# Designing a minibinder against a DUF4325 domain-containing protein

A surface made largely of loops poses a mixed chemical problem: a binder must cover exposed nonpolar groups while finding partners for the backbone amides, hydroxyls and charges around them. The target here, a DUF4325 domain-containing protein from Rhodobacterales, presents such a surface to a 65-residue minibinder. All structures and outcomes below come from computation, with no binding measured.

Target sequence: MTKIDLVRLTKNKVRMLTGQIRGVESRALYSLDELEASGSPIQICAPESLEAITTSFVQGFLGATVYERGDEAVDALYDFSLLPKTLEDDFRVGIERLKLHSAARRRESP

Starting binder: RIRRIIRIFLEQVRSGEFRGLTPDEVDEFIEVFFNLARRKGVRLSRSVKRYLRRIAYRIWRELNQ

Structure prediction before any mutation:
């Protein structure tokens, strides 16, 4: 079980994580491609100061997980239970959006 | 209380988080921030929201030119 702490992202007094480009940069910062490939579950925690995460951020942070590994991959690889409910919900909204987009891509490229 | 929320908004807008955003992502940030203010018990008038929106887009354009 690998634990990653979003505090590394908020050091510049950031209360909200936003932007797909920031999500992609953050994915690289934590080497999520490598962690996911290892097969060990990834546990997410966050500093108390973080108050919101936008859907666009989640799309950058977890998009590759859904598009490359499938709709069920996030649930298989990630544990959000350490997050406050509001942040866990923010992640889940973004993940559901990714699943819808992933399904649309599969329909257009049969 | 309103003054503090405005200061926090401006700090977020001038952060590195705004560099590279699309216009839709700027709108998304603004909507989420207004929702956070509401959850903290701060009611922003329509005119204050319009002002903050204008400032956010101005700063965003400056950061992305």

The starting binder sets its first helix against target V14 and R15, and the following loop against target R22. Its second helix runs from target Q20, S56 and T54, across M16, to E51. Each variant is built on, and compared with, the best design so far, called the working design.

## F to K at position 33

Replacing binder F33 with lysine makes the design less likely to bind, by the model. Both side chains lie against target M16 from the second helix, but binder Q12 now loses its contacts with target V14 and R15. A flexible, charged chain may support this nonpolar patch less well than a ring. F33 stays.

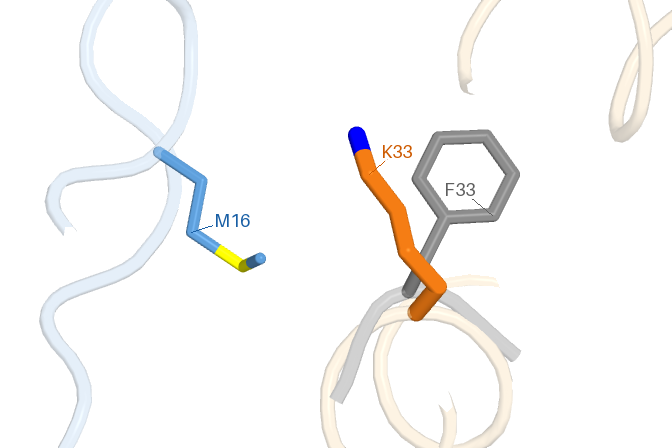
F to K at position 33 beside target M16, with the old side chain gray, the new one orange and target residues blue. Dashes in these pictures mark polar contacts in a single prediction; only those that persist from model to model count as bonds in the text.

## L to F at position 36

Phenylalanine in place of binder L36, one helical turn further on, comes out ahead in the prediction. Leucine touches target M16, E51 and A52; the ring keeps M16 and E51. Binder Q12 shifts its packing from target R15 to M16, and binder R39 gains a hydrogen bond to the backbone of target E51, while binder G16 and V32 lose contacts with target R22 and M16, respectively. Aromatic rings pair well with methionine sulfur, which may contribute. F36 enters the working design.

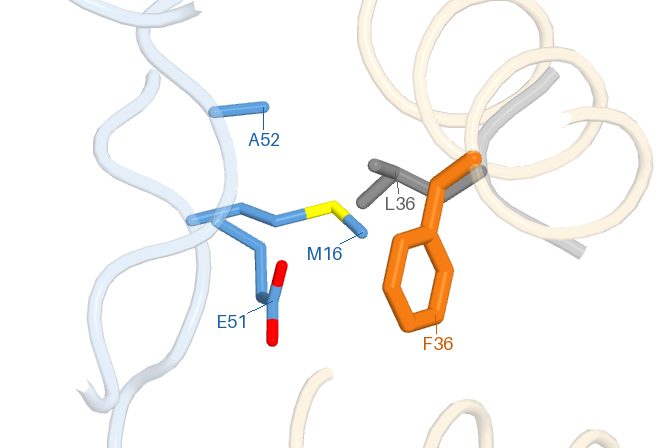
L to F at position 36, with target M16, E51 and A52.

## K to A at position 40

With alanine for binder K40, the variant falls behind in the prediction. In the working design this second-helix lysine only grazes target E51, and alanine makes no lasting contact. So small a change at the interface does not readily explain the result. K40 is retained.

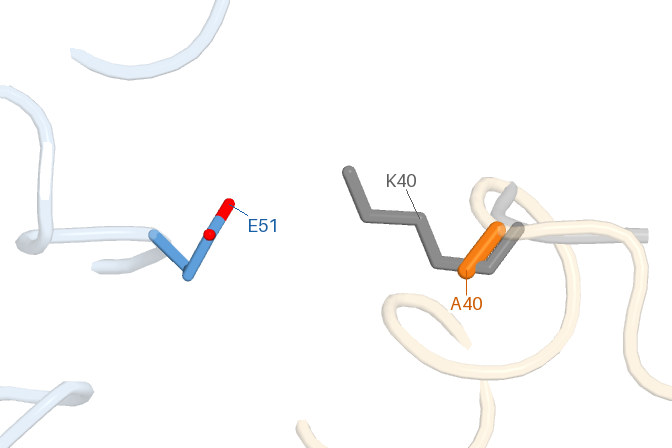
K to A at position 40, near target E51.

## I to S at position 8

Serine at binder position 8, in the first helix, leaves the design far less likely to bind, by the model. Isoleucine rests against target R15, which serine scarcely reaches. Binder F36 also loses target M16, although binder V32 regains it. The nonpolar stem of an arginine offers a packing surface, and a small polar residue is probably a poor match for it. I8 remains.

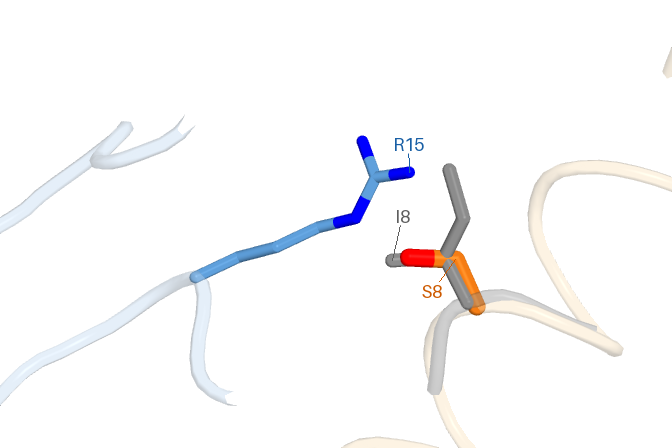
I to S at position 8, beside target R15.

## L to T at position 21

The prediction puts threonine ahead of leucine at position 21, in the binder's loop. Leucine brushes target T18 and G19, threonine brushes target G19 and I21, and binder E28 loses a hydrogen bond to the backbone of target T55. These contacts do not account for the gain. Threonine often caps the start of a helix, so it may steady the binder's second helix. The working design now carries T21 and F36.

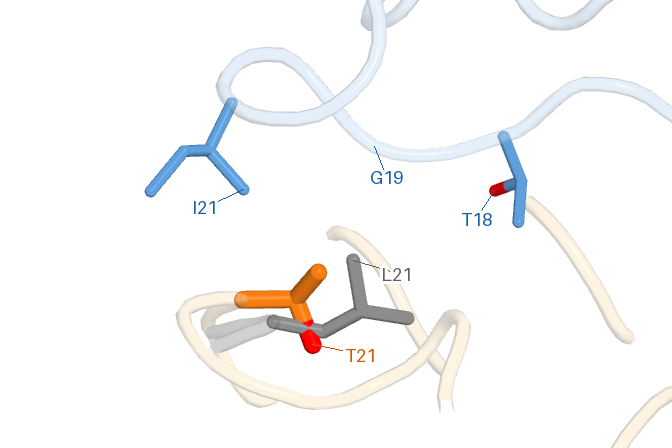
L to T at position 21, with target T18, G19 and I21.

## F to H at position 29

Histidine in place of binder F29 is less likely to bind, by the model. Either ring packs from the second helix against target M16 and T18, so the partners are unchanged. The smaller, more polar imidazole may simply be less suited to burial beside methionine. F29 is kept.

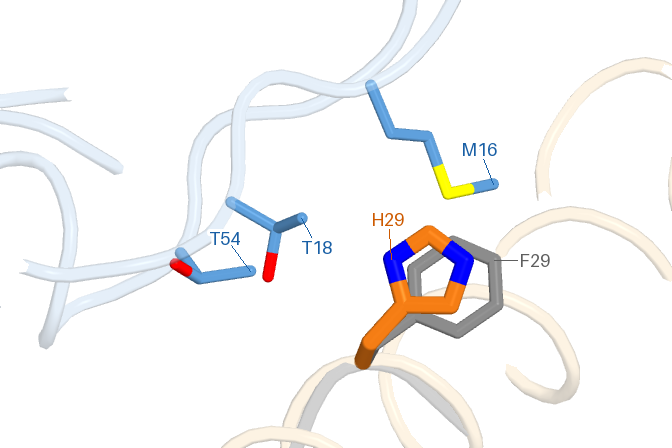
F to H at position 29, with target M16, T18 and T54.

## E to R at position 28

Exchanging binder E28 for arginine puts the variant far behind in the prediction. This second-helix glutamate packs against target T54 and S56 and hydrogen-bonds to both, including the S56 backbone. With arginine, the model cannot place the binder reliably. A likely reason is that a long cationic donor cannot stand in for a carboxylate accepting hydrogen bonds. The replacement is dropped.

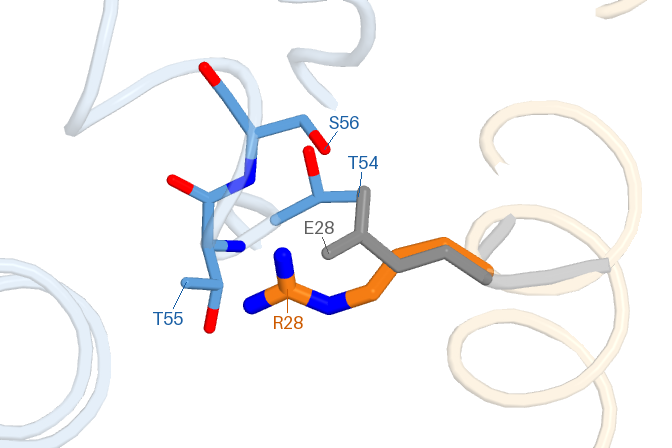
E to R at position 28, laid onto the earlier design's pose, with target T54, T55 and S56.

## E to L at position 25

By the model, leucine at binder position 25 makes binding far less likely. E25, early in the second helix, hydrogen-bonds to the backbone of target Q20 and lies against target S56. The leucine variant has no dependable predicted arrangement, plausibly because a hydrocarbon side chain leaves that backbone without its partner. E25 stays.

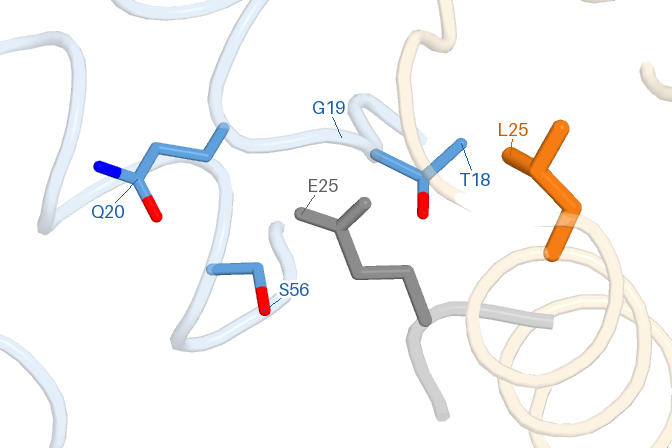
E to L at position 25, laid onto the earlier design's pose, with target T18, G19, Q20 and S56.

## F to M at position 33

Methionine for binder F33 comes out behind in the prediction. It still meets target M16, but binder V32 moves from target T54 to M16, and the salt bridge that binder K40 makes with target E51 in the current working design disappears. Nonpolar character alone seems insufficient here, and the phenylalanine remains.

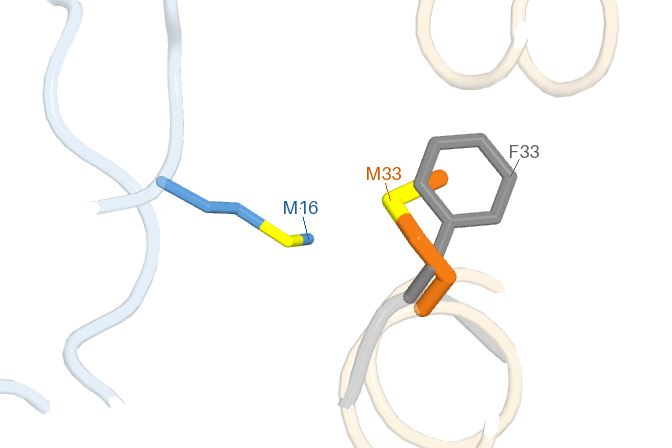
F to M at position 33, beside target M16.

## E to M at position 28

The variant with methionine for binder E28 is far less likely to bind, by the model, and its position on the target is uncertain. Methionine has roughly the reach of glutamate but cannot reproduce its hydrogen bonds to target T54 and S56. Since methionine is neutral, arginine's positive charge is unlikely to be the whole explanation for the earlier result. E28 is retained.

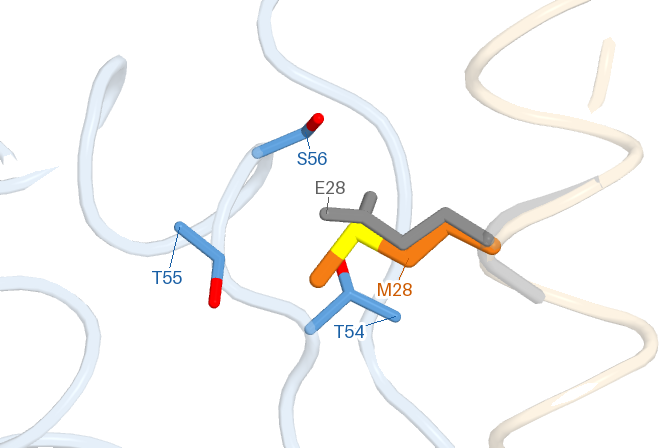
E to M at position 28, laid onto the earlier design's pose, with target T54, T55 and S56.

## F to L at position 33

Leucine at binder position 33 lands far behind in the prediction. Contact with target M16 persists and binder V32 joins it, but binder R39 and K40 both lose their polar links to target E51. Lysine, methionine and leucine all reach M16 and all disturb contacts elsewhere, suggesting that the ring's shape helps position the surrounding interface. F33 is kept.

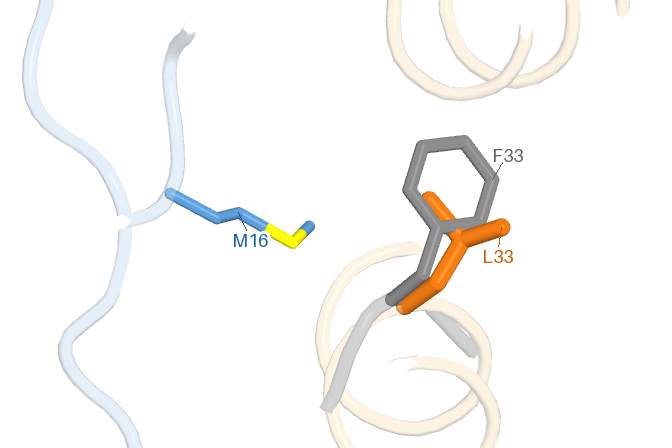
F to L at position 33, beside target M16.

## R to G at position 19

Replacing R19 in the binder's loop with glycine leaves the prediction about level. Both residues hydrogen-bond to target R22 through their own backbone, which probably explains why the side chain is dispensable. With nothing gained, the working design keeps R19.

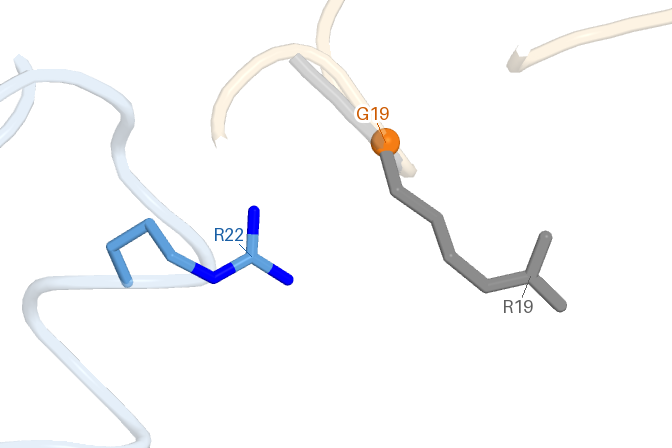
R to G at position 19, with target R22.

## E to N at position 28

Asparagine for binder E28 makes the design far less likely to bind, by the model, which finds no trustworthy placement for it. Asparagine can form hydrogen bonds, but it is shorter than glutamate and uncharged. Together with arginine and methionine, this suggests that target T54 and S56 call for a carboxylate at the right distance. E28 stays.

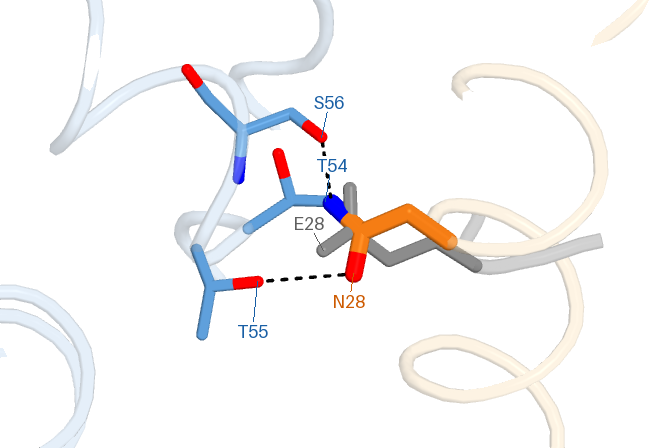
E to N at position 28, with target T54, T55 and S56.

## K to M at position 40

With methionine for binder K40, the design is about as likely to bind as before, by the model. The salt bridge to target E51 goes and no stable contact replaces it, so that charge pair appears to add little. The contrast with alanine may reflect side-chain length, although alanine was tried before T21 was present. K40 remains.

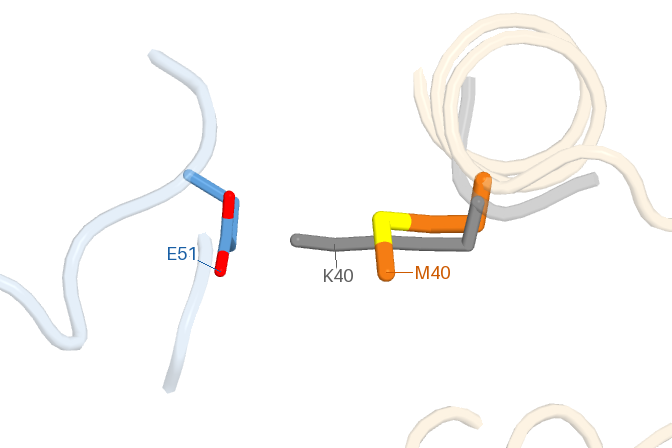
K to M at position 40, near target E51.

## G to Y at position 20

Tyrosine in place of G20, in the binder's loop, comes out far behind in the prediction. Neither residue does more than skim target I21 and R22, but neighboring binder R19 loses its backbone hydrogen bond to R22. Glycine may permit a turn that tyrosine cannot comfortably adopt. G20 is retained.

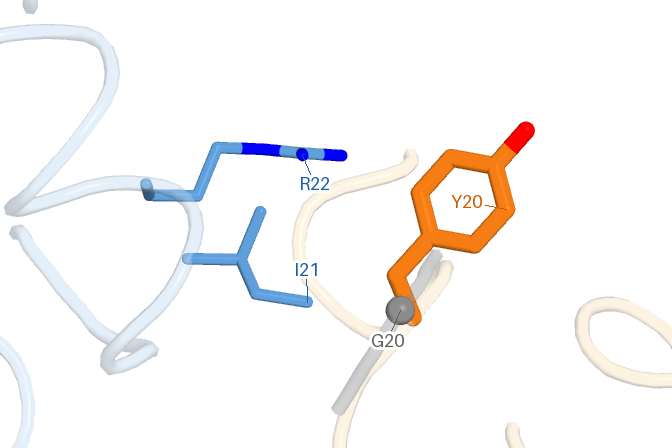
G to Y at position 20, with target I21 and R22.

## V to A at position 32

Shortening binder V32 to alanine barely moves the prediction. Valine packs from the second helix against target T54, whereas alanine only lightly touches T54 and M16. That packing seems to contribute little, and the working design is unchanged.

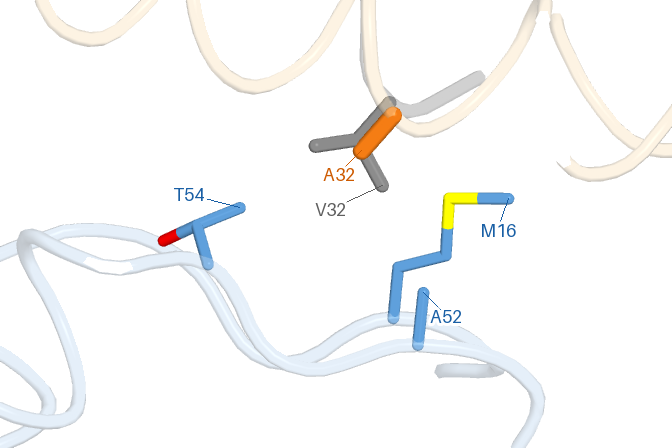
V to A at position 32, with target M16, A52 and T54.

## What the target asks of a binder

The best design combines L to F at position 36 with L to T at position 21. It comes out far ahead of the starting binder in the prediction, with a confidently modelled interface.

Final binder: RIRRIIRIFLEQVRSGEFRGTTPDEVDEFIEVFFNFARRKGVRLSRSVKRYLRRIAYRIWRELNQ

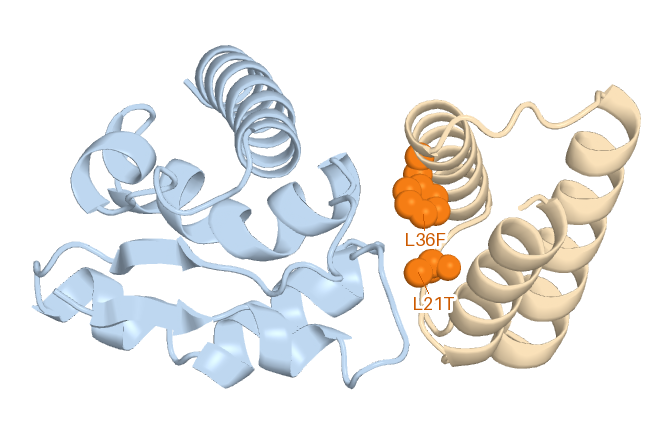
The final complex, with the target pale blue, the binder pale orange and side chains that differ from the start as orange spheres.

The predictions favor a nonpolar center held by precise polar contacts. Phenylalanines at binder positions 29, 33 and 36 cover target M16, and isoleucine at position 8 packs against target R15. Binder E25 pairs with the backbone of target Q20, and binder E28 with target T54 and S56. In the binder's loop, glycine is favored at position 20 and threonine at 21.

There is more freedom at binder positions 19 and 32, which tolerate smaller residues, and at 40, which accepts methionine although alanine fares worse. The predictions argue against removing either glutamate, substituting polar or nonaromatic side chains for the phenylalanines around target M16, placing a small polar residue at position 8, or adding bulk at position 20.